# Edits to a nanobody modeled against an LpdD-like protein

The target was an LpdD-like chaperone-like domain-containing protein from the Terrabacteria group.

Target sequence: MKHLSYEAGEGIYRVEADVLVLGRDISAAICGGDTPHIGAVALASPRMSLADKEKTSASASVICVTGHKEDELARAAALKLAARFSCQTTVVAGIHIDDATEDDIRVLWKNYEAVMAKILEDLGAHL

Starting nanobody, numbered sequentially along the chain: QVQLQESGGGLVQPGGSLRLSCAASGTTSSLYFMGWYRQAPGKERELVASITESDDTNYAESVEGRFTISRDNVKNTLYLQMNSLKPEDTAMYYCRDFFRDSWGQGTQVTVSS

Co-folded model of the target and the binder:
Amino acid sequence: MKHLSYEAGEGIYRVEADVLVLGRDISAAICGGDTPHIGAVALASPRMSLADKEKTSASASVICVTGHKEDELARAAALKLAARFSCQTTVVAGIHIDDATEDDIRVLWKNYEAVMAKILEDLGAHL
Amino acid sequence: QVQLQESGGGLVQPGGSLRLSCAASGTTSSLYFMGWYRQAPGKERELVASITESDDTNYAESVEGRFTISRDNVKNTLYLQMNSLKPEDTAMYYCRDFFRDSWGQGTQVTVSS
Repeated sequence: MKHLSYEAGEGIYRVEADVLVLGRDISAAICGGDTPHIGAVALASPRMSLADKEKTSASASVICVTGHKEDELARAAALKLAARFSCQTTVVAGIHIDDATEDDIRVLWKNYEAVMAKILEDLGAHL
Repeated sequence: QVQLQESGGGLVQPGGSLRLSCAASGTTSSLYFMGWYRQAPGKERELVASITESDDTNYAESVEGRFTISRDNVKNTLYLQMNSLKPEDTAMYYCRDFFRDSWGQGTQVTVSS
């Protein structure tokens, strides 16, 4: 299976994603902050959009580790990839800085968005 | 830390509309990743819609095409426009700031003939 890596930022603000291509499907691990961990996992499946029948959307299920808050990050990433590439997608997310300040949150978010943009731009060429 | 306060809930007939608001205070920075949840009696809390700072949105399948999430960065306020309401939309609605893991107190929406 193909393995792709993406990253943005440095130090405790580094966000990285490892993506496995499983036939036509995607499994991604997205992590950042102090210590790699599993905060949440999402599984998304593509479907026809109910708002616009000419567009692909997705539906997802999420499991969040007790005490963690990456559930919606994992869900949003899985939904976006599943809809964009019309495939089954899993996302494991673990992004955390202890006692994060408002500036820490801003920088982590910017780096997360940069990683997602790189995936969305590049991954289609490998499917 | 950020405090979130919902408003706009109430009693509405099927097919009606409501607009929920979630006002954020205690921060001067952007609301980067926000969402609306709902919880009906005897059910688990479920995500209804989410929105990022760049206006990427996601919707639960059950509300797609009927609900619209939006935000006003000047007012630091998150909105949920709910159209074509159904009895199954009856629930307590909560807003959440995902990165700060902050929740509002909830606002009740009741759809009943």

All structures were computed, and every effect on binding is a prediction drawn from them, not a measurement.

## T to G at position 27

In the starting design, the first template, T27 of CDR1 hydrogen-bonded to target E102. Changing it to G left predicted binding about the same, and the template stayed. G27 made no lasting contact, while binder E53 gained a hydrogen bond to target W109. The threonine's bond appeared dispensable.

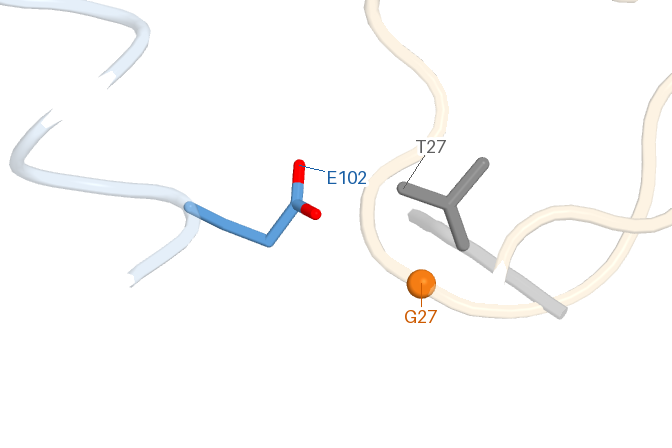
T to G at position 27 near target E102, with the old side chain gray, the new one orange and target residues blue. Dashes in these pictures mark polar contacts in a single prediction; the discussion ignores those that don't recur across predictions.

## R to Y at position 96

R96 of CDR3 formed a salt bridge with target D71. The tyrosine mutant was strongly disfavored by the calculation and could not be placed reliably on the target. A neutral ring probably could not replace the charge pairing.

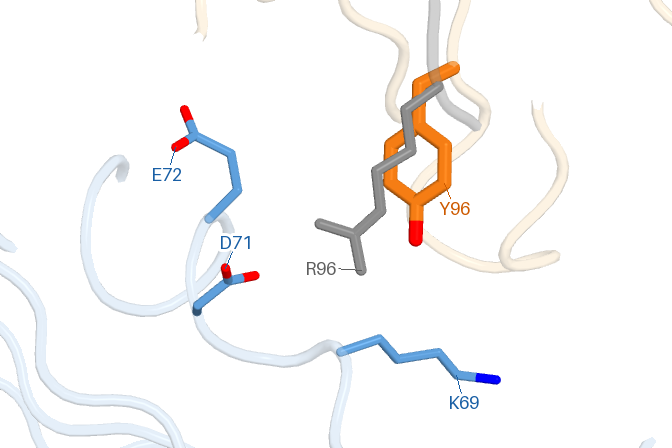
R to Y at position 96, with target K69, D71 and E72.

## F to I at position 98

F98 of CDR3 lay against target E72. Isoleucine was predicted to improve binding, and this mutant became the template. I98 touched target K69 as well as E72, and binder F99 reached target L73 and L108. The smaller side chain may have let its neighbor settle among these leucines.

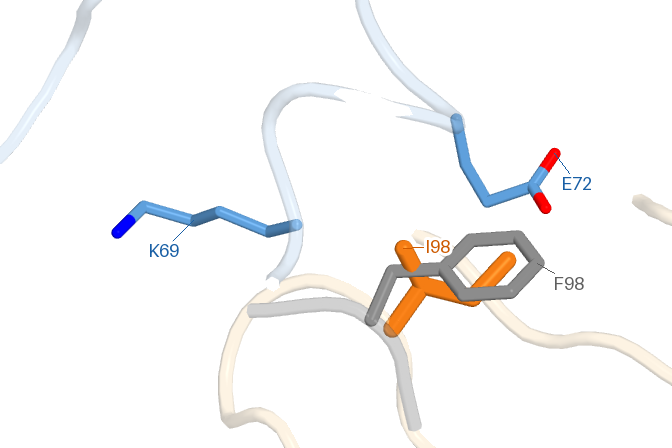
F to I at position 98, with target K69 and E72.

## S to I at position 30, E to K at 53 and I to F at 98

S30 of CDR1 had no consistent contact, and I98 touched target K69 and E72. E53 of CDR2 hydrogen-bonded to target W109 and sat near the like-charged target E113. Together the edits were predicted to impair binding severely. No dependable complex emerged, and the loss could not be assigned to one edit.

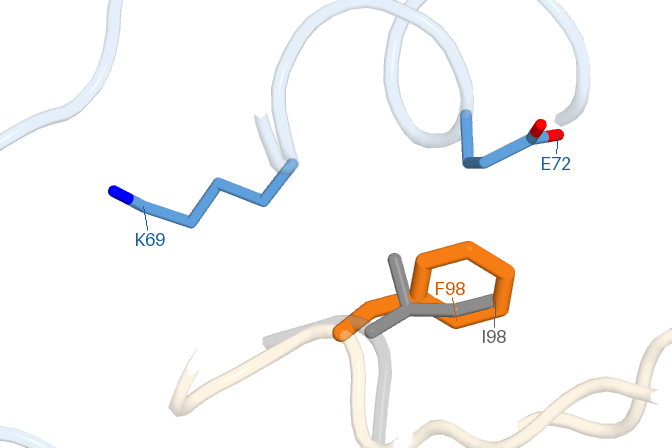
I to F at position 98, overlaid on the template's pose, with target K69 and E72.

## S to I at position 29

S29 of CDR1 hydrogen-bonded to target E102. With isoleucine there, the nanobody was expected to be a much weaker binder, and its placement was uncertain. A bulkier side chain without a hydroxyl was presumably a poor partner for the carboxylate.

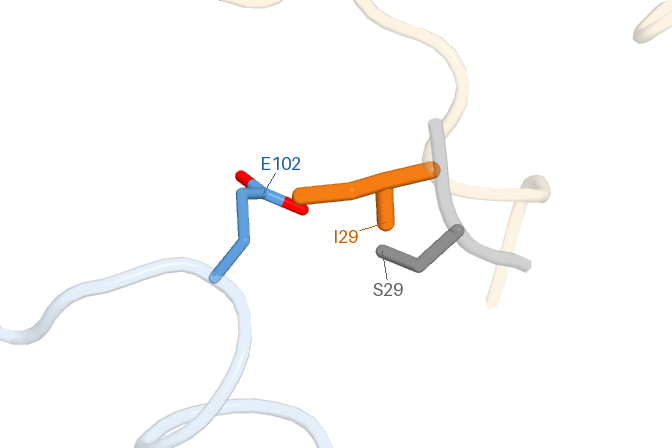
S to I at position 29, overlaid on the template's pose, with target E102.

## F to L at position 99

F99 of CDR3 contacted target K69, L73, I105, L108 and W109. The calculation favored leucine, which was carried forward. L99 kept only I105 and W109. Binder E64 gained a hydrogen bond to target S57, while binder T27 and S54 lost theirs to target E102 and E113. The contacts did not explain the gain, though leucine may have fitted this hydrophobic patch more easily.

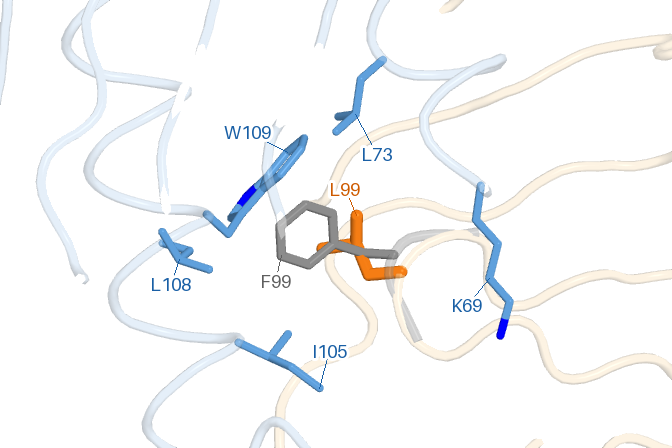
F to L at position 99, with target K69, L73, I105, L108 and W109.

## D to S at position 56

D56 of CDR2 formed a salt bridge with target K80. Serine was predicted to impair binding. S56 still hydrogen-bonded to the lysine, but a neutral hydroxyl was probably a poorer partner than a carboxylate.

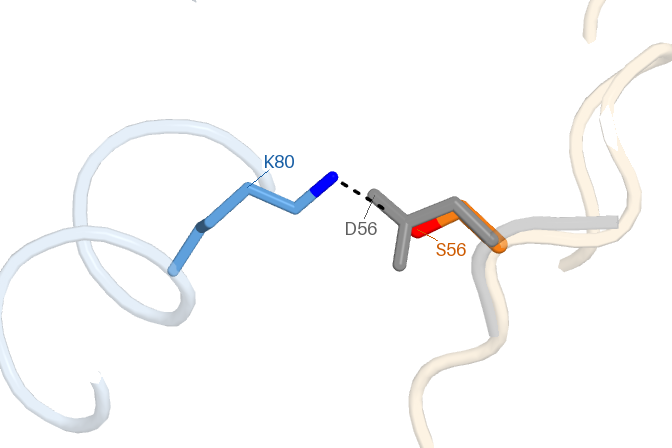
D to S at position 56, with target K80.

## T to K at position 27, M to V at 34 and I to F at 98

T27 only grazed target E102, M34 of CDR1 had no persistent contact, and I98 rested on target E72. The mutant was expected to be a stronger binder and became the template, with all three edits. The new residues made much the same contacts as the old. Elsewhere, binder S29 gained a backbone hydrogen bond to target E102, and binder F33 and E61 reached target A76 and L50, respectively. The loops may have shifted subtly, but no single edit could be credited.

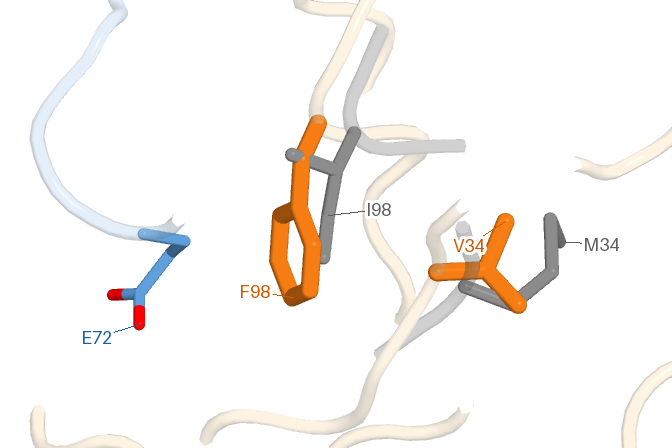
I to F at position 98 and M to V at position 34, with target E72.

## L to F at position 99

L99 now contacted target L73, I105 and W109, and its backbone hydrogen-bonded to target K69. Restoring phenylalanine was heavily disfavored by the calculation. F99 retained only I105, and binder S29 lost its hydrogen bonds to target E102. As in the earlier comparison, leucine seemed the better fit, perhaps because the rigid ring displaced its surroundings.

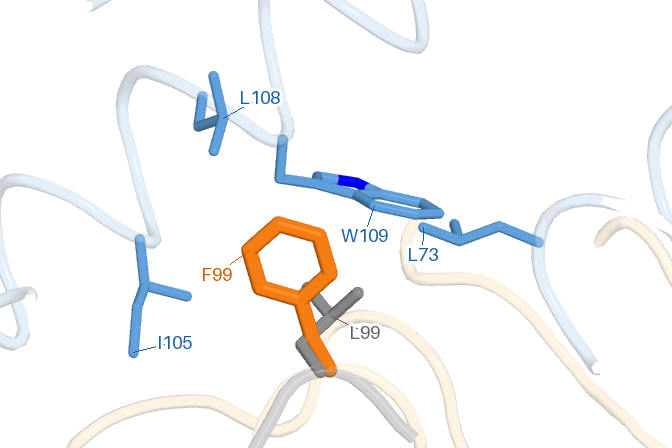
L to F at position 99, with target L73, I105, L108 and W109.

## K to T at position 27, E to K at 53 and N to D at 58

K27 brushed target E102, E53 lay near target E113, and N58 of CDR2 rested against target L79. This combination was expected to be a weaker binder. T27 and K53 made no stable contact, D58 stayed on L79, and binder L99 lost target L73. Removing the like-charge pairing thus produced no new salt bridge, and a charge beside L79 may have been costly, although the edits were not separated.

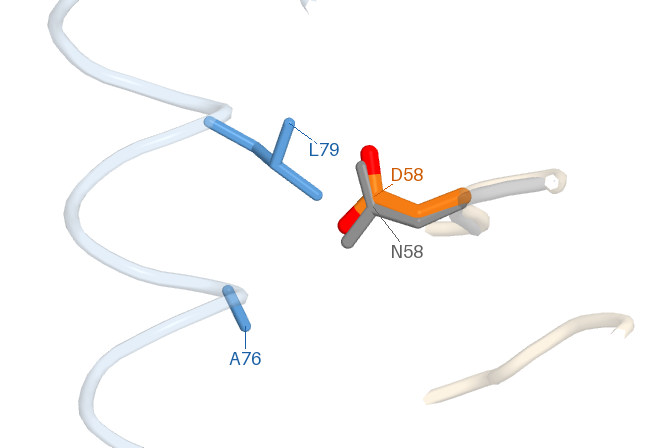
N to D at position 58, with target A76 and L79.

## T to D at position 52

T52 of CDR2 lay against target W109. Aspartate was predicted to impair binding greatly. D52 kept that contact and formed a salt bridge with target K80, but it also approached target E113, and binder S29 lost its bonds to target E102. Repulsion and a charge held against the tryptophan probably outweighed the new bridge.

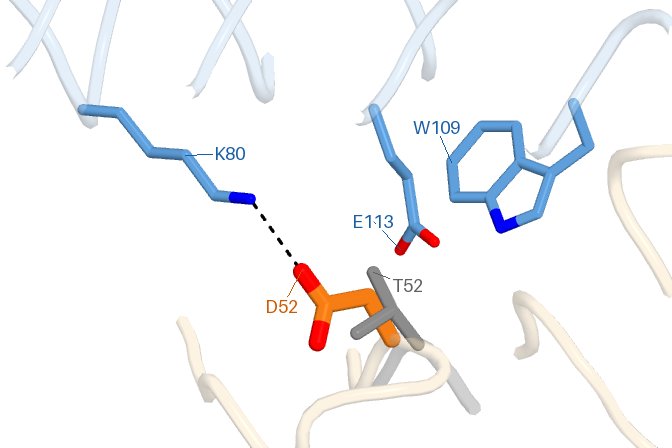
T to D at position 52, with target K80, W109 and E113.

## D to F at position 56

In the template, D56 still paired with target K80. The calculation disfavored phenylalanine in its place. F56 leaned against the lysine, but nonpolar contact apparently did not repay the lost salt bridge.

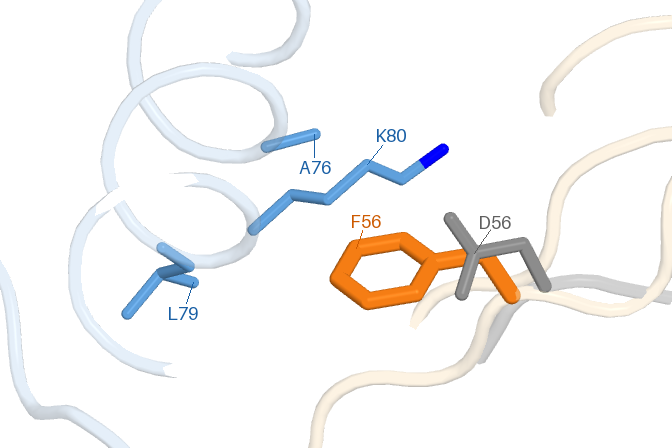
D to F at position 56, with target A76, L79 and K80.

## F to R at position 98

F98 rested on target E72. The arginine mutant was expected to be a far weaker binder, and no reliable binding mode was found. Although arginine can pair with glutamate, this position seemed to need nonpolar bulk, which both phenylalanine and isoleucine had supplied.

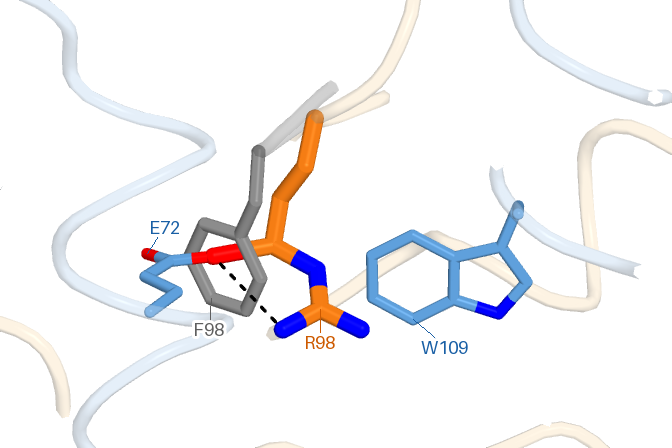
F to R at position 98, with target E72 and W109.

## D to W at position 56

Tryptophan replaced D56, the salt-bridge partner of target K80. The edit was predicted to impair binding. W56 covered target A76 as well as K80, yet like serine and phenylalanine it lacked the negative charge, the likely cause of their shared result.

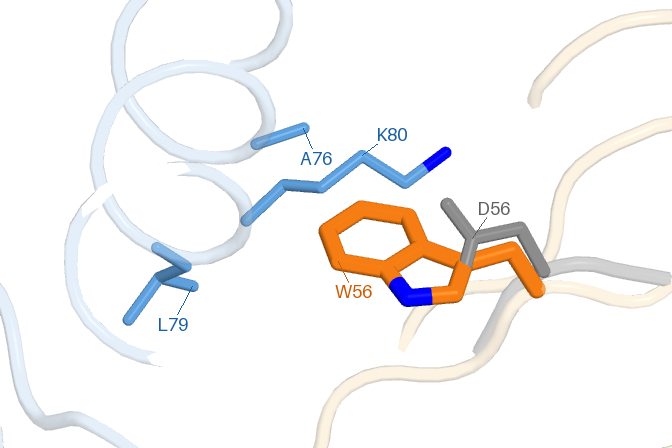
D to W at position 56, with target A76, L79 and K80.

## N to G at position 58

N58 sat against target L79. Glycine was disfavored by the calculation. G58 no longer reached the target, and binder framework residues E61 and E64 lost contact with target L50 and A51, respectively. Removing the side chain probably uncovered L79 and loosened this edge of the interface.

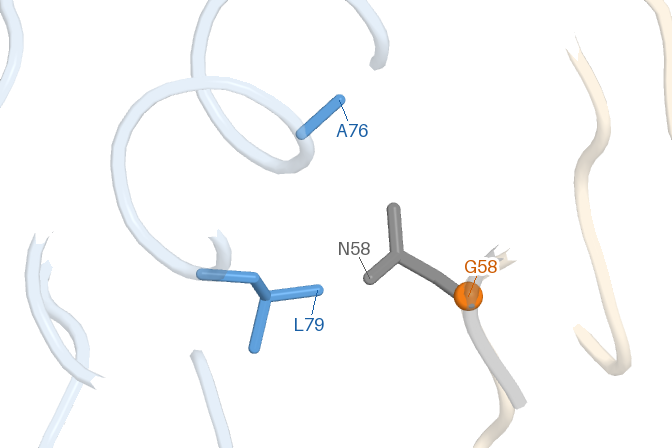
N to G at position 58, with target A76 and L79.

## K to R at position 27, D to N at 56 and L to A at 99

K27 skimmed target E102, D56 paired with target K80, and L99 touched target K69, L73, I105 and W109. The three edits were predicted to impair binding sharply, leaving no trustworthy model of the complex. Losing the charge at 56 and the hydrophobic bulk at 99 could both have contributed.

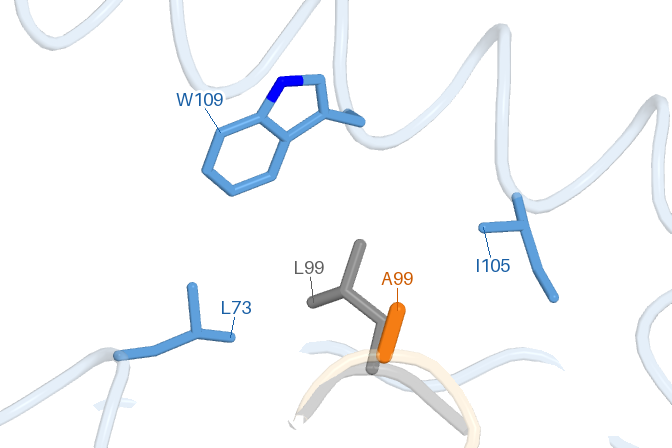
L to A at position 99, overlaid on the template's pose, with target L73, I105 and W109.

## F to V at position 33

F33 of CDR1 spanned target E72, L73, A76 and W109. Valine was strongly disfavored by the calculation. V33 reached only W109, and binder S29 and Y32 lost their hold on target E102 and I105, respectively. New polar contacts elsewhere did not compensate, suggesting that the ring was needed to fill the space between the target helices.

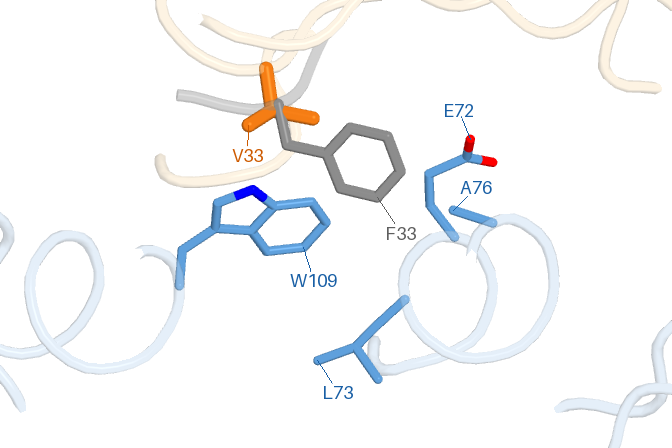
F to V at position 33, with target E72, L73, A76 and W109.

## K to E at position 27, T to R at 28 and F to Y at 33

K27 and T28 of CDR1 made only glancing contact with target E102, while F33 touched target E72, L73, A76 and W109. The mutant was expected to be a much weaker binder. E27 had no lasting contact, and R28 formed salt bridges with target E102 and D103. Y33 kept W109 but left the others and hydrogen-bonded to target E113, while binder S29 lost target E102. The new polar pairs may have drawn CDR1 out of position, though no edit was isolated.

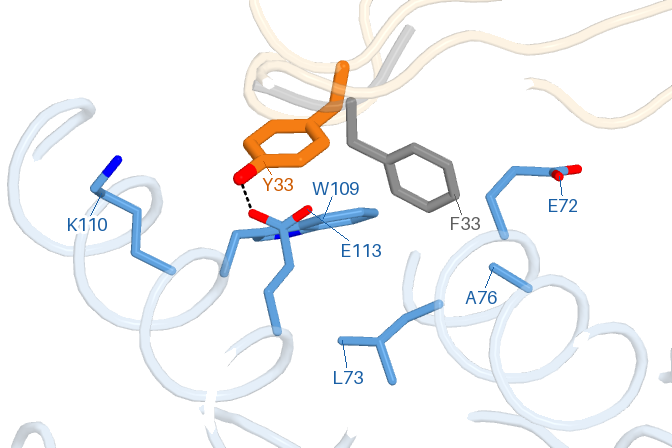
F to Y at position 33, with target E72, L73, A76, W109, K110 and E113.

## The final design and the target's preferences

The last template was the best design overall and was expected to be a far stronger binder than the start. Its confidently modeled complex carried T to K at position 27, M to V at 34 and F to L at 99.

Final sequence: QVQLQESGGGLVQPGGSLRLSCAASGKTSSLYFVGWYRQAPGKERELVASITESDDTNYAESVEGRFTISRDNVKNTLYLQMNSLKPEDTAMYYCRDFLRDSWGQGTQVTVSS

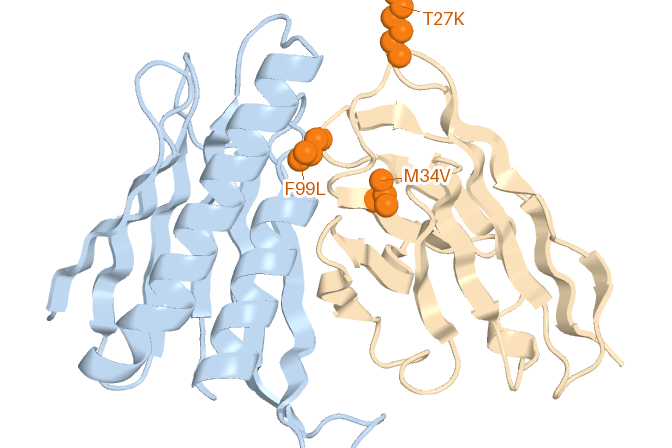
The final complex, with the target pale blue, the binder pale orange and side chains that differ from the start as orange spheres.

The predictions favored a hydrophobic center, with binder F33 and L99 against target L73, A76, I105 and W109, and a nonpolar residue, F or I, at binder position 98. Around it they favored a positive charge at 96 for target D71, a negative charge at 56 for target K80, and a small hydrogen-bond donor at 29 for target E102. Neutral T52 suited target W109, and N58 covered target L79. Binder Y32, Y37, L47, E61, E64 and R100 also contacted the target but were never varied.

The calculations argued against shrinking 33 or 58, restoring phenylalanine at 99, placing aspartate at 52 or arginine at 98, and giving up the salt bridges at 56 and 96. New salt bridges did not rescue predicted binding in mutants that had lost the hold of F33 or S29.